A binder for this site had to cover exposed hydrophobic side chains while accommodating the acidic and basic groups around them. Burying a nonpolar surface is generally favorable, but taking water away from a charge is costly unless a partner replaces it. The target was a response regulator receiver domain from Nitrospira.

Target sequence: MPRILVIDDERLIRSTIVAILSREGFSIEEAADGRAGLALIHKHRPDVVITDIFMPNKDGIEILMELKRSCPETKIIAMTGGGQSQMIEIAHAAELLGAHQILRKPFEKRDLLHAMSTVLGTFDHSHKPMAT

The starting design was a minibinder of 72 residues: MITQKEAERFMKKKLREFMKKAGLDNEEVEELLDDVFEKAQEKNVSFKTMFILFLFLYRYLERKAERAKKKQ

Predicted structure:
Amino acid sequence: MPRILVIDDERLIRSTIVAILSREGFSIEEAADGRAGLALIHKHRPDVVITDIFMPNKDGIEILMELKRSCPETKIIAMTGGGQSQMIEIAHAAELLGAHQILRKPFEKRDLLHAMSTVLGTFDHSHKPMAT
Amino acid sequence: MITQKEAERFMKKKLREFMKKAGLDNEEVEELLDDVFEKAQEKNVSFKTMFILFLFLYRYLERKAERAKKKQ
């Protein structure tokens, strides 16, 4: 089972992501800031990191750059705020820094699950999703 | 009208000036900056994207400077 790390200073966002992904059978760890997130990245080497890139303490970009440099196998979903006229440019910049997928806040369950299946490949890792 | 190459040059110059002022002078960071801007140029990204990339990299360097300062 893929191991997921969620890094976001907003508790409600983290709880929502954990609830959704736990129902899909993923192993989820949480961090409230980038320093805790980096420690968990190094300790457990997650398969996917979901991180807010606009955290108040400026850690989000550091997480992208550290993952790009030291953890090339880890897939990265970058969360961004919505409603900005520069969203396309923000997404492109984040991708240049190593993000594999962009998840705009606010997001629906289907957006999160779609981003997950994309970074894990065409559903091979999450085969047999549902419907029973 | 400013070319992408000219914009890249200015942005890299500003990042290097910050690195020097902050004591972050190392080859690894220089290579990282060169790689990121090279990829941006290969993808022919807009000036807006280049500027946002610059802001992201500046924020990254700020964070590294804060960490280096705390270690001393």

All structures and binding effects described here were predicted by computation, and none was measured in a laboratory.

The binder's second and third helices lay across a patch formed by target F54, I61, M65, A93, L96 and L97, with charged residues at its rim. Below, target residues are always labelled as such, and all others belong to the binder. Each trial altered the running best, which at first was the starting design.

Trial 1 made the changes S46Y/T49Y/E62W. In the third helix, T49 rested against target E89 and H92, while loop residue S46 grazed target E89 and binder E62 had no steady partner. The set was predicted to be strongly detrimental to binding. No reliable complex emerged, so crowding by the aromatic rings was only a possible explanation.

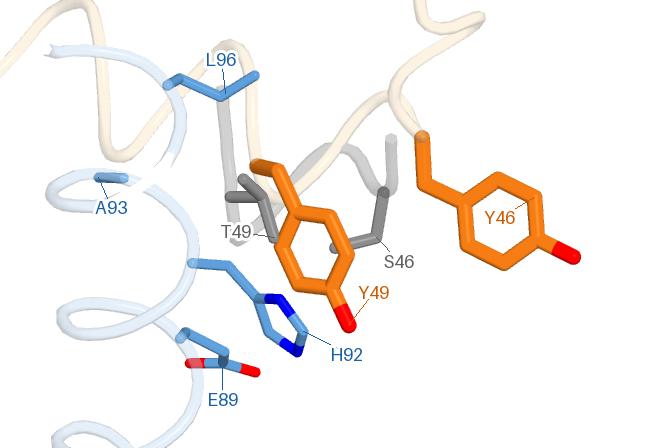
T49Y and S46Y beside target E89, H92, A93 and L96, with old side chains gray, new ones orange and target residues blue. These views use one predicted model apiece and draw its polar contacts as dashes; some don't hold up in repeat predictions, and the text doesn't count them.

Trial 2 tested A40I/K48R/I52G. A40 touched target L96, K48 touched target E89, and I52 sat among target Q86, E89, I90 and A93. The prediction was for binding much weaker than that of the running best, and the binder could not be placed with confidence. Glycine removes a packing side chain and destabilizes helices, which made I52G a plausible contributor.

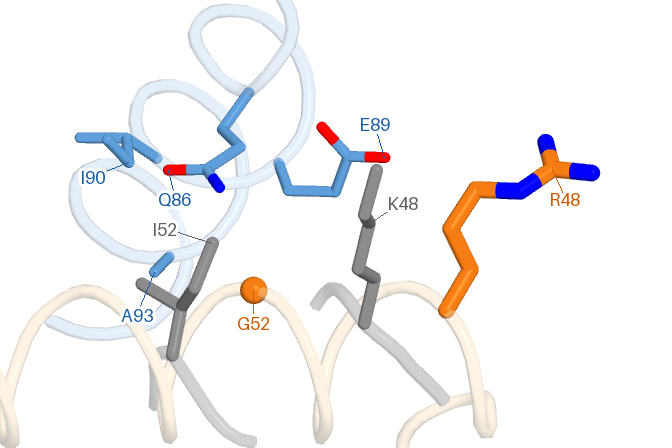
I52G and K48R with target Q86, E89, I90 and A93.

Trial 3 introduced K39R/S46G/Y60V. Y60 lay against target E62 and M65, K39 stood near the like charge of target K68, and S46 brushed target E89. Were these changes adopted, the target was expected to be held more weakly. V60 kept the tyrosine's partners and added target I61, R39 hydrogen-bonded to the backbone of target L96, and G46 made no steady contact. The contacts did not explain the loss, although valine offers less surface than an aromatic ring.

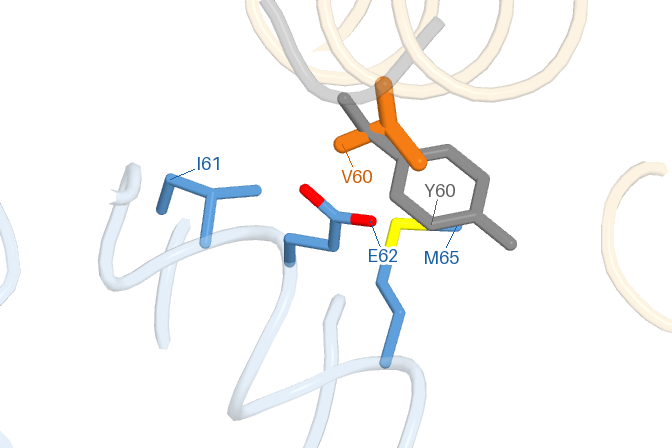
Y60V with target I61, E62 and M65.

Trial 4 paired V36Y/E62R. V36, in the second helix, touched target K68 and L97, whereas binder E62 had no lasting contact. The pair was judged likely to impair binding. Y36 reached target M65, L96 and L97, R62 found no partner, and L32 lost its contact with target M65. The large ring may have disturbed its neighbor's packing.

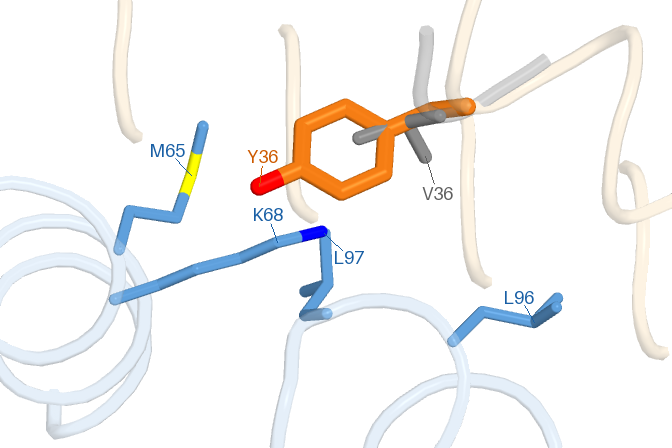
V36Y with target M65, K68, L96 and L97.

Trial 5 combined D35W/V36L/F56L. F56 nestled among target F54, I61, A93 and L97, V36 met target K68 and L97, and D35 skimmed target K68. Computed binding was greatly weakened, with no dependable bound structure. Leucine may have underfilled the phenylalanine's site, but the other changes could have shared responsibility.

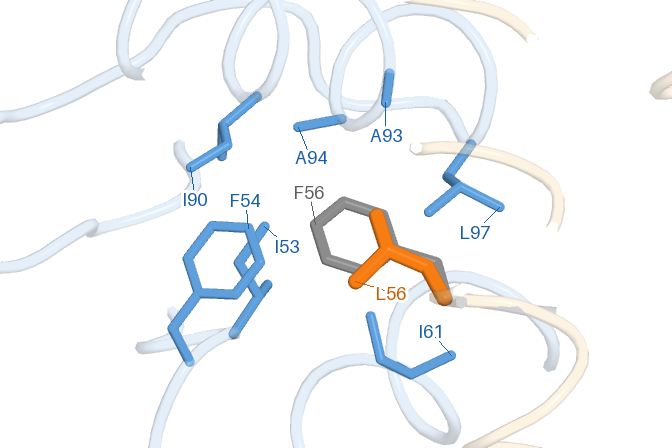
F56L with target I53, F54, I61, I90, A93, A94 and L97.

Trial 6 made L32Q/R59M. L32, in the second helix, lay against target M65 and K68, and R59, in the third, against target K58. With these changes, the target was predicted to be held more tightly. Q32 touched target M65 and R69 and hydrogen-bonded to that methionine's backbone, while M59 stayed on target K58. An amide may have suited this polar rim, and methionine may have relieved repulsion from the lysine. Both changes were carried forward.

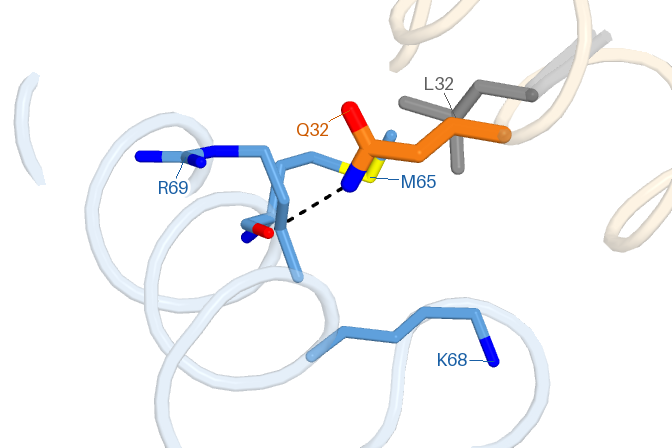
L32Q with target M65, K68 and R69.

Trial 7 tested V29L/Q41D/R67K. Of the old residues, only R67 engaged the target, forming salt bridges with target D59 and E62. The set was predicted to benefit binding and became the running best. K67 kept only the bridge to target E62, and L29 and D41 made no steady contact. Elsewhere, Y60 gained target I61 and I52 lost target Q86. A small shift in seating was possible, but the contacts gave no clear reason for the gain.

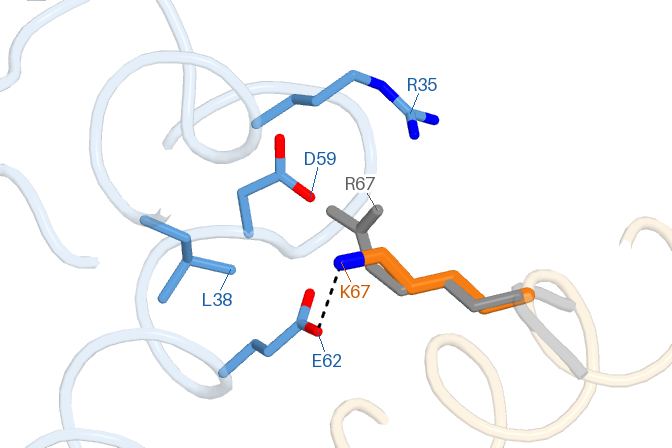
R67K with target R35, L38, D59 and E62.

Trial 8 introduced Y60W/R63M/K67R. Y60 covered target I61, E62 and M65, R63 paired with target D59 and E62, and K67 paired with target E62. Predicted binding was essentially unchanged, and the running best stood. W60 added a hydrogen bond to target E62, and M63 lay against target K58 and E62. R67 bridged to target D59, though near the like charge of target R35, and K64 bridged to target E62. These new bonds may have offset those lost with R63.

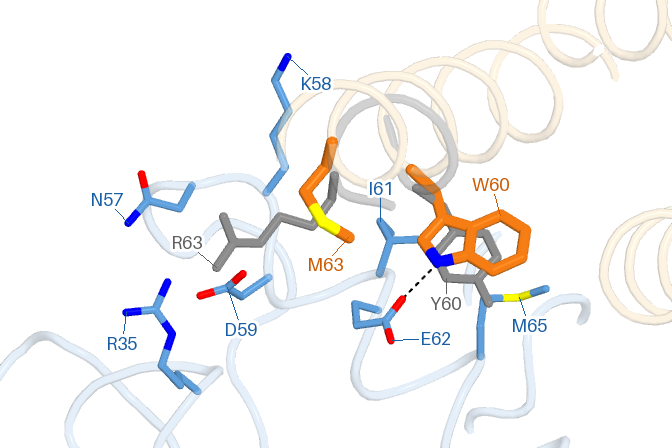
Y60W and R63M with target K58, D59, I61, E62 and M65.

Trial 9 paired S46A/R63I, replacing the serine that grazed target E89 and the arginine that bridged target D59 and E62. If the pair were adopted, the modelled hold on the target would be weaker. I63 touched target K58 and E62, A46 had no steady partner, and Y60 lost target I61. This time no replacement salt bridges appeared, which probably left the acids less well compensated.

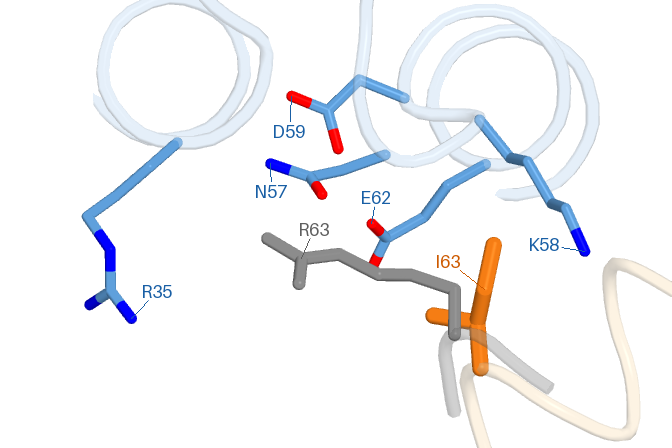
R63I with target R35, N57, K58, D59 and E62.

Trial 10 combined V36I/K48G/K64M. V36 by then touched only target L97, K48 lay on target E89, and K64 had no regular contact. The combination was computed to be beneficial for binding, and all three changes were kept. I36 spanned target M65, K68 and L97, and F56 gained target A94, while G48 and M64 merely brushed target E89 and E62, respectively. Isoleucine's extra carbon may have filled space without the bulk of tyrosine, although its effect was not isolated.

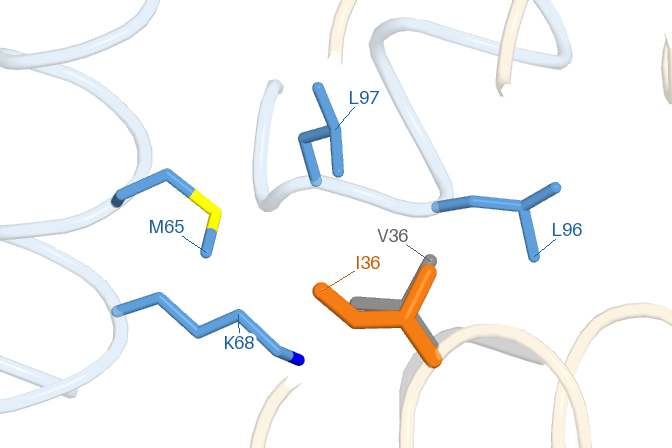
V36I with target M65, K68, L96 and L97.

Trial 11 made A40L/T49N. A40 faced target L96, and T49 sat against target H92 and A93. The binding prediction fell far below the running best, and no trustworthy arrangement was found. Leucine may have been too large for the alanine's space, or asparagine a poor substitute for threonine's compact, partly nonpolar shape.

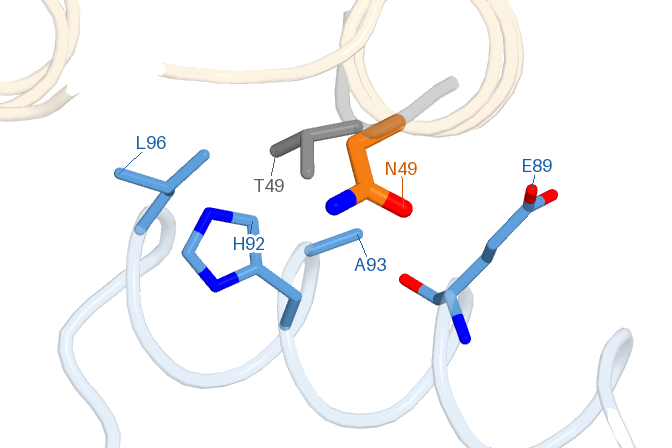
T49N with target E89, H92, A93 and L96.

Trial 12 tested D35F/A40R/M59Q. A40 touched target L96, M59 lightly met target K58 and I61, and D35 had no steady contact. With this set in place, the target was expected to be held far more weakly. F35, R40 and Q59 lay against target K68, L96 and K58, respectively. Some contacts formed elsewhere, but I36 lost target K68, I52 lost target E89 and F56 lost target A94. Added bulk on the second helix may have shifted the whole interface.

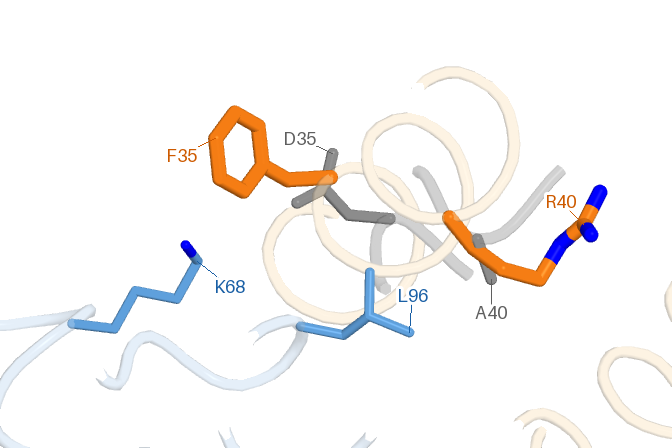
A40R and D35F with target K68 and L96.

Trial 13 introduced Q32L/F56V/R63E. Q32 touched target M65, R63 bridged target D59 and E62, and F56 was surrounded by target I53, F54, I61, A93, A94 and L97. These changes were predicted to be very harmful to binding. L32 regained target K68, but V56 retained only target I61, and E63 just grazed target N57 and K58. An emptied hydrophobic site and a negative charge near the target's acids were both likely causes.

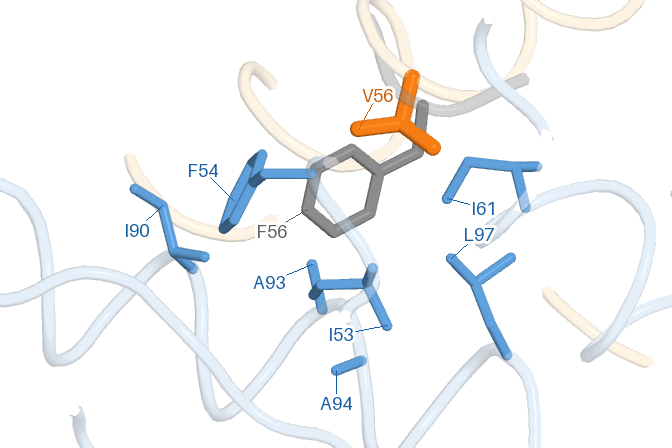
F56V with target I53, F54, I61, I90, A93, A94 and L97.

Trial 14 combined Q32K/K39L/L53A. Q32 met target M65, K39 stood near target K68, and L53 covered target L96 and L97. Modelled binding was sharply reduced, and the binder's position was uncertain. Alanine may have left the two target leucines uncovered, while K32 would have brought positive charge toward target K68 and R69.

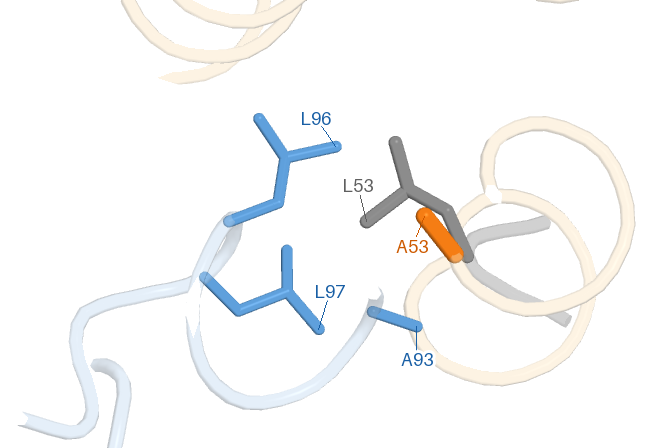
L53A with target A93, L96 and L97.

Trial 15 made D35Y/I52F/Y60F. I52 lay among target E89, I90 and A93, Y60 covered target I61, E62 and M65, and D35 had no stable partner. Had the set been adopted, the predicted hold would have been much weaker. F52 exchanged target A93 for target Q86, F60 kept the same neighbors, Y35 remained unengaged, and I36 lost target K68. The ring at 52 may have fitted poorly, although loss of the hydroxyl at 60 could also have mattered.

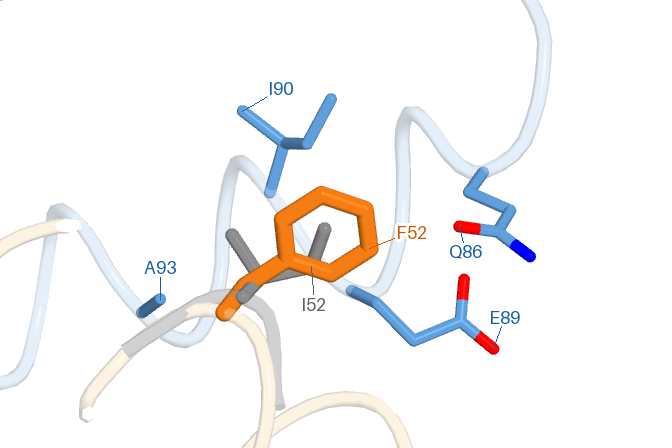
I52F with target Q86, E89, I90 and A93.

Trial 16 paired L53V/R63Q. L53 rested on target L96 and L97, and R63 formed salt bridges with target D59 and E62. Relative to the running best, the pair was predicted to be detrimental to binding. V53 traded target L97 for target A93, and F56 lost target A94. Q63 hydrogen-bonded to both acids and to the backbone of target N57. Neutral hydrogen bonds may not have replaced charge pairing, and valine may have been too short.

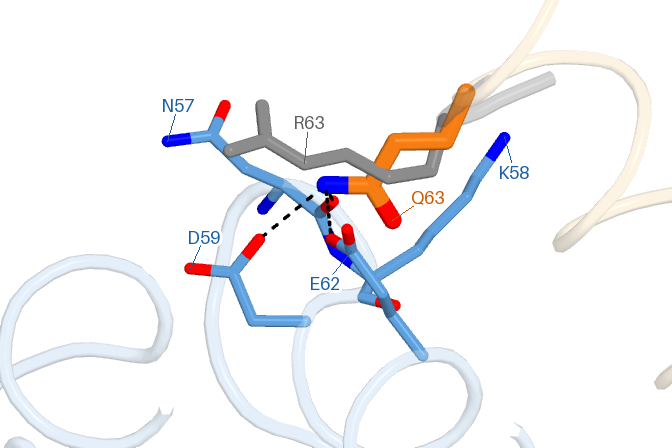
R63Q with target N57, K58, D59 and E62.

The best design overall came from trial 10 and carried V29L/L32Q/V36I/Q41D/K48G/R59M/K64M/R67K. It was predicted to bind far better than the starting design, with a confidently modelled interface.

Final sequence: MITQKEAERFMKKKLREFMKKAGLDNEELEEQLDDIFEKADEKNVSFGTMFILFLFLYMYLERMAEKAKKKQ

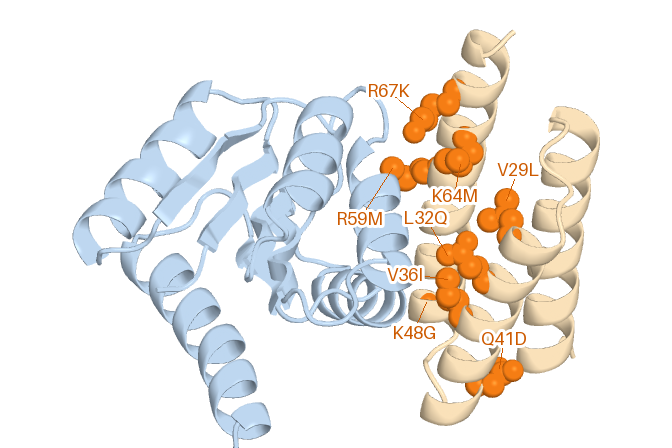
The whole final complex, with the target pale blue, the binder pale orange and side chains that differ from the start as orange spheres.

For this target, the predictions favored a closely fitted hydrophobic center: phenylalanine at binder position 56 among target F54, I61, A93 and L97, isoleucine at 52 against target I90 and A93, leucine at 53 over target L96 and L97, and isoleucine at 36 beside target M65 and L97. Around it, they favored small residues at 40 and 49, as in A40 and T49, glutamine at 32, and tyrosine at 60, where tryptophan also appeared tolerable. Target D59 and E62 were best met by positive charge, supplied by R63 and K67.

The predictions disfavored designs that shrank 52, 53, 56 or 60, placed aromatic rings at 36, 49 or 52, enlarged 40, or removed the positive charge at 63 without new salt bridges nearby. Because every trial combined changes, these preferences remained inferences from groups of changes, best supported where several variants pointed the same way.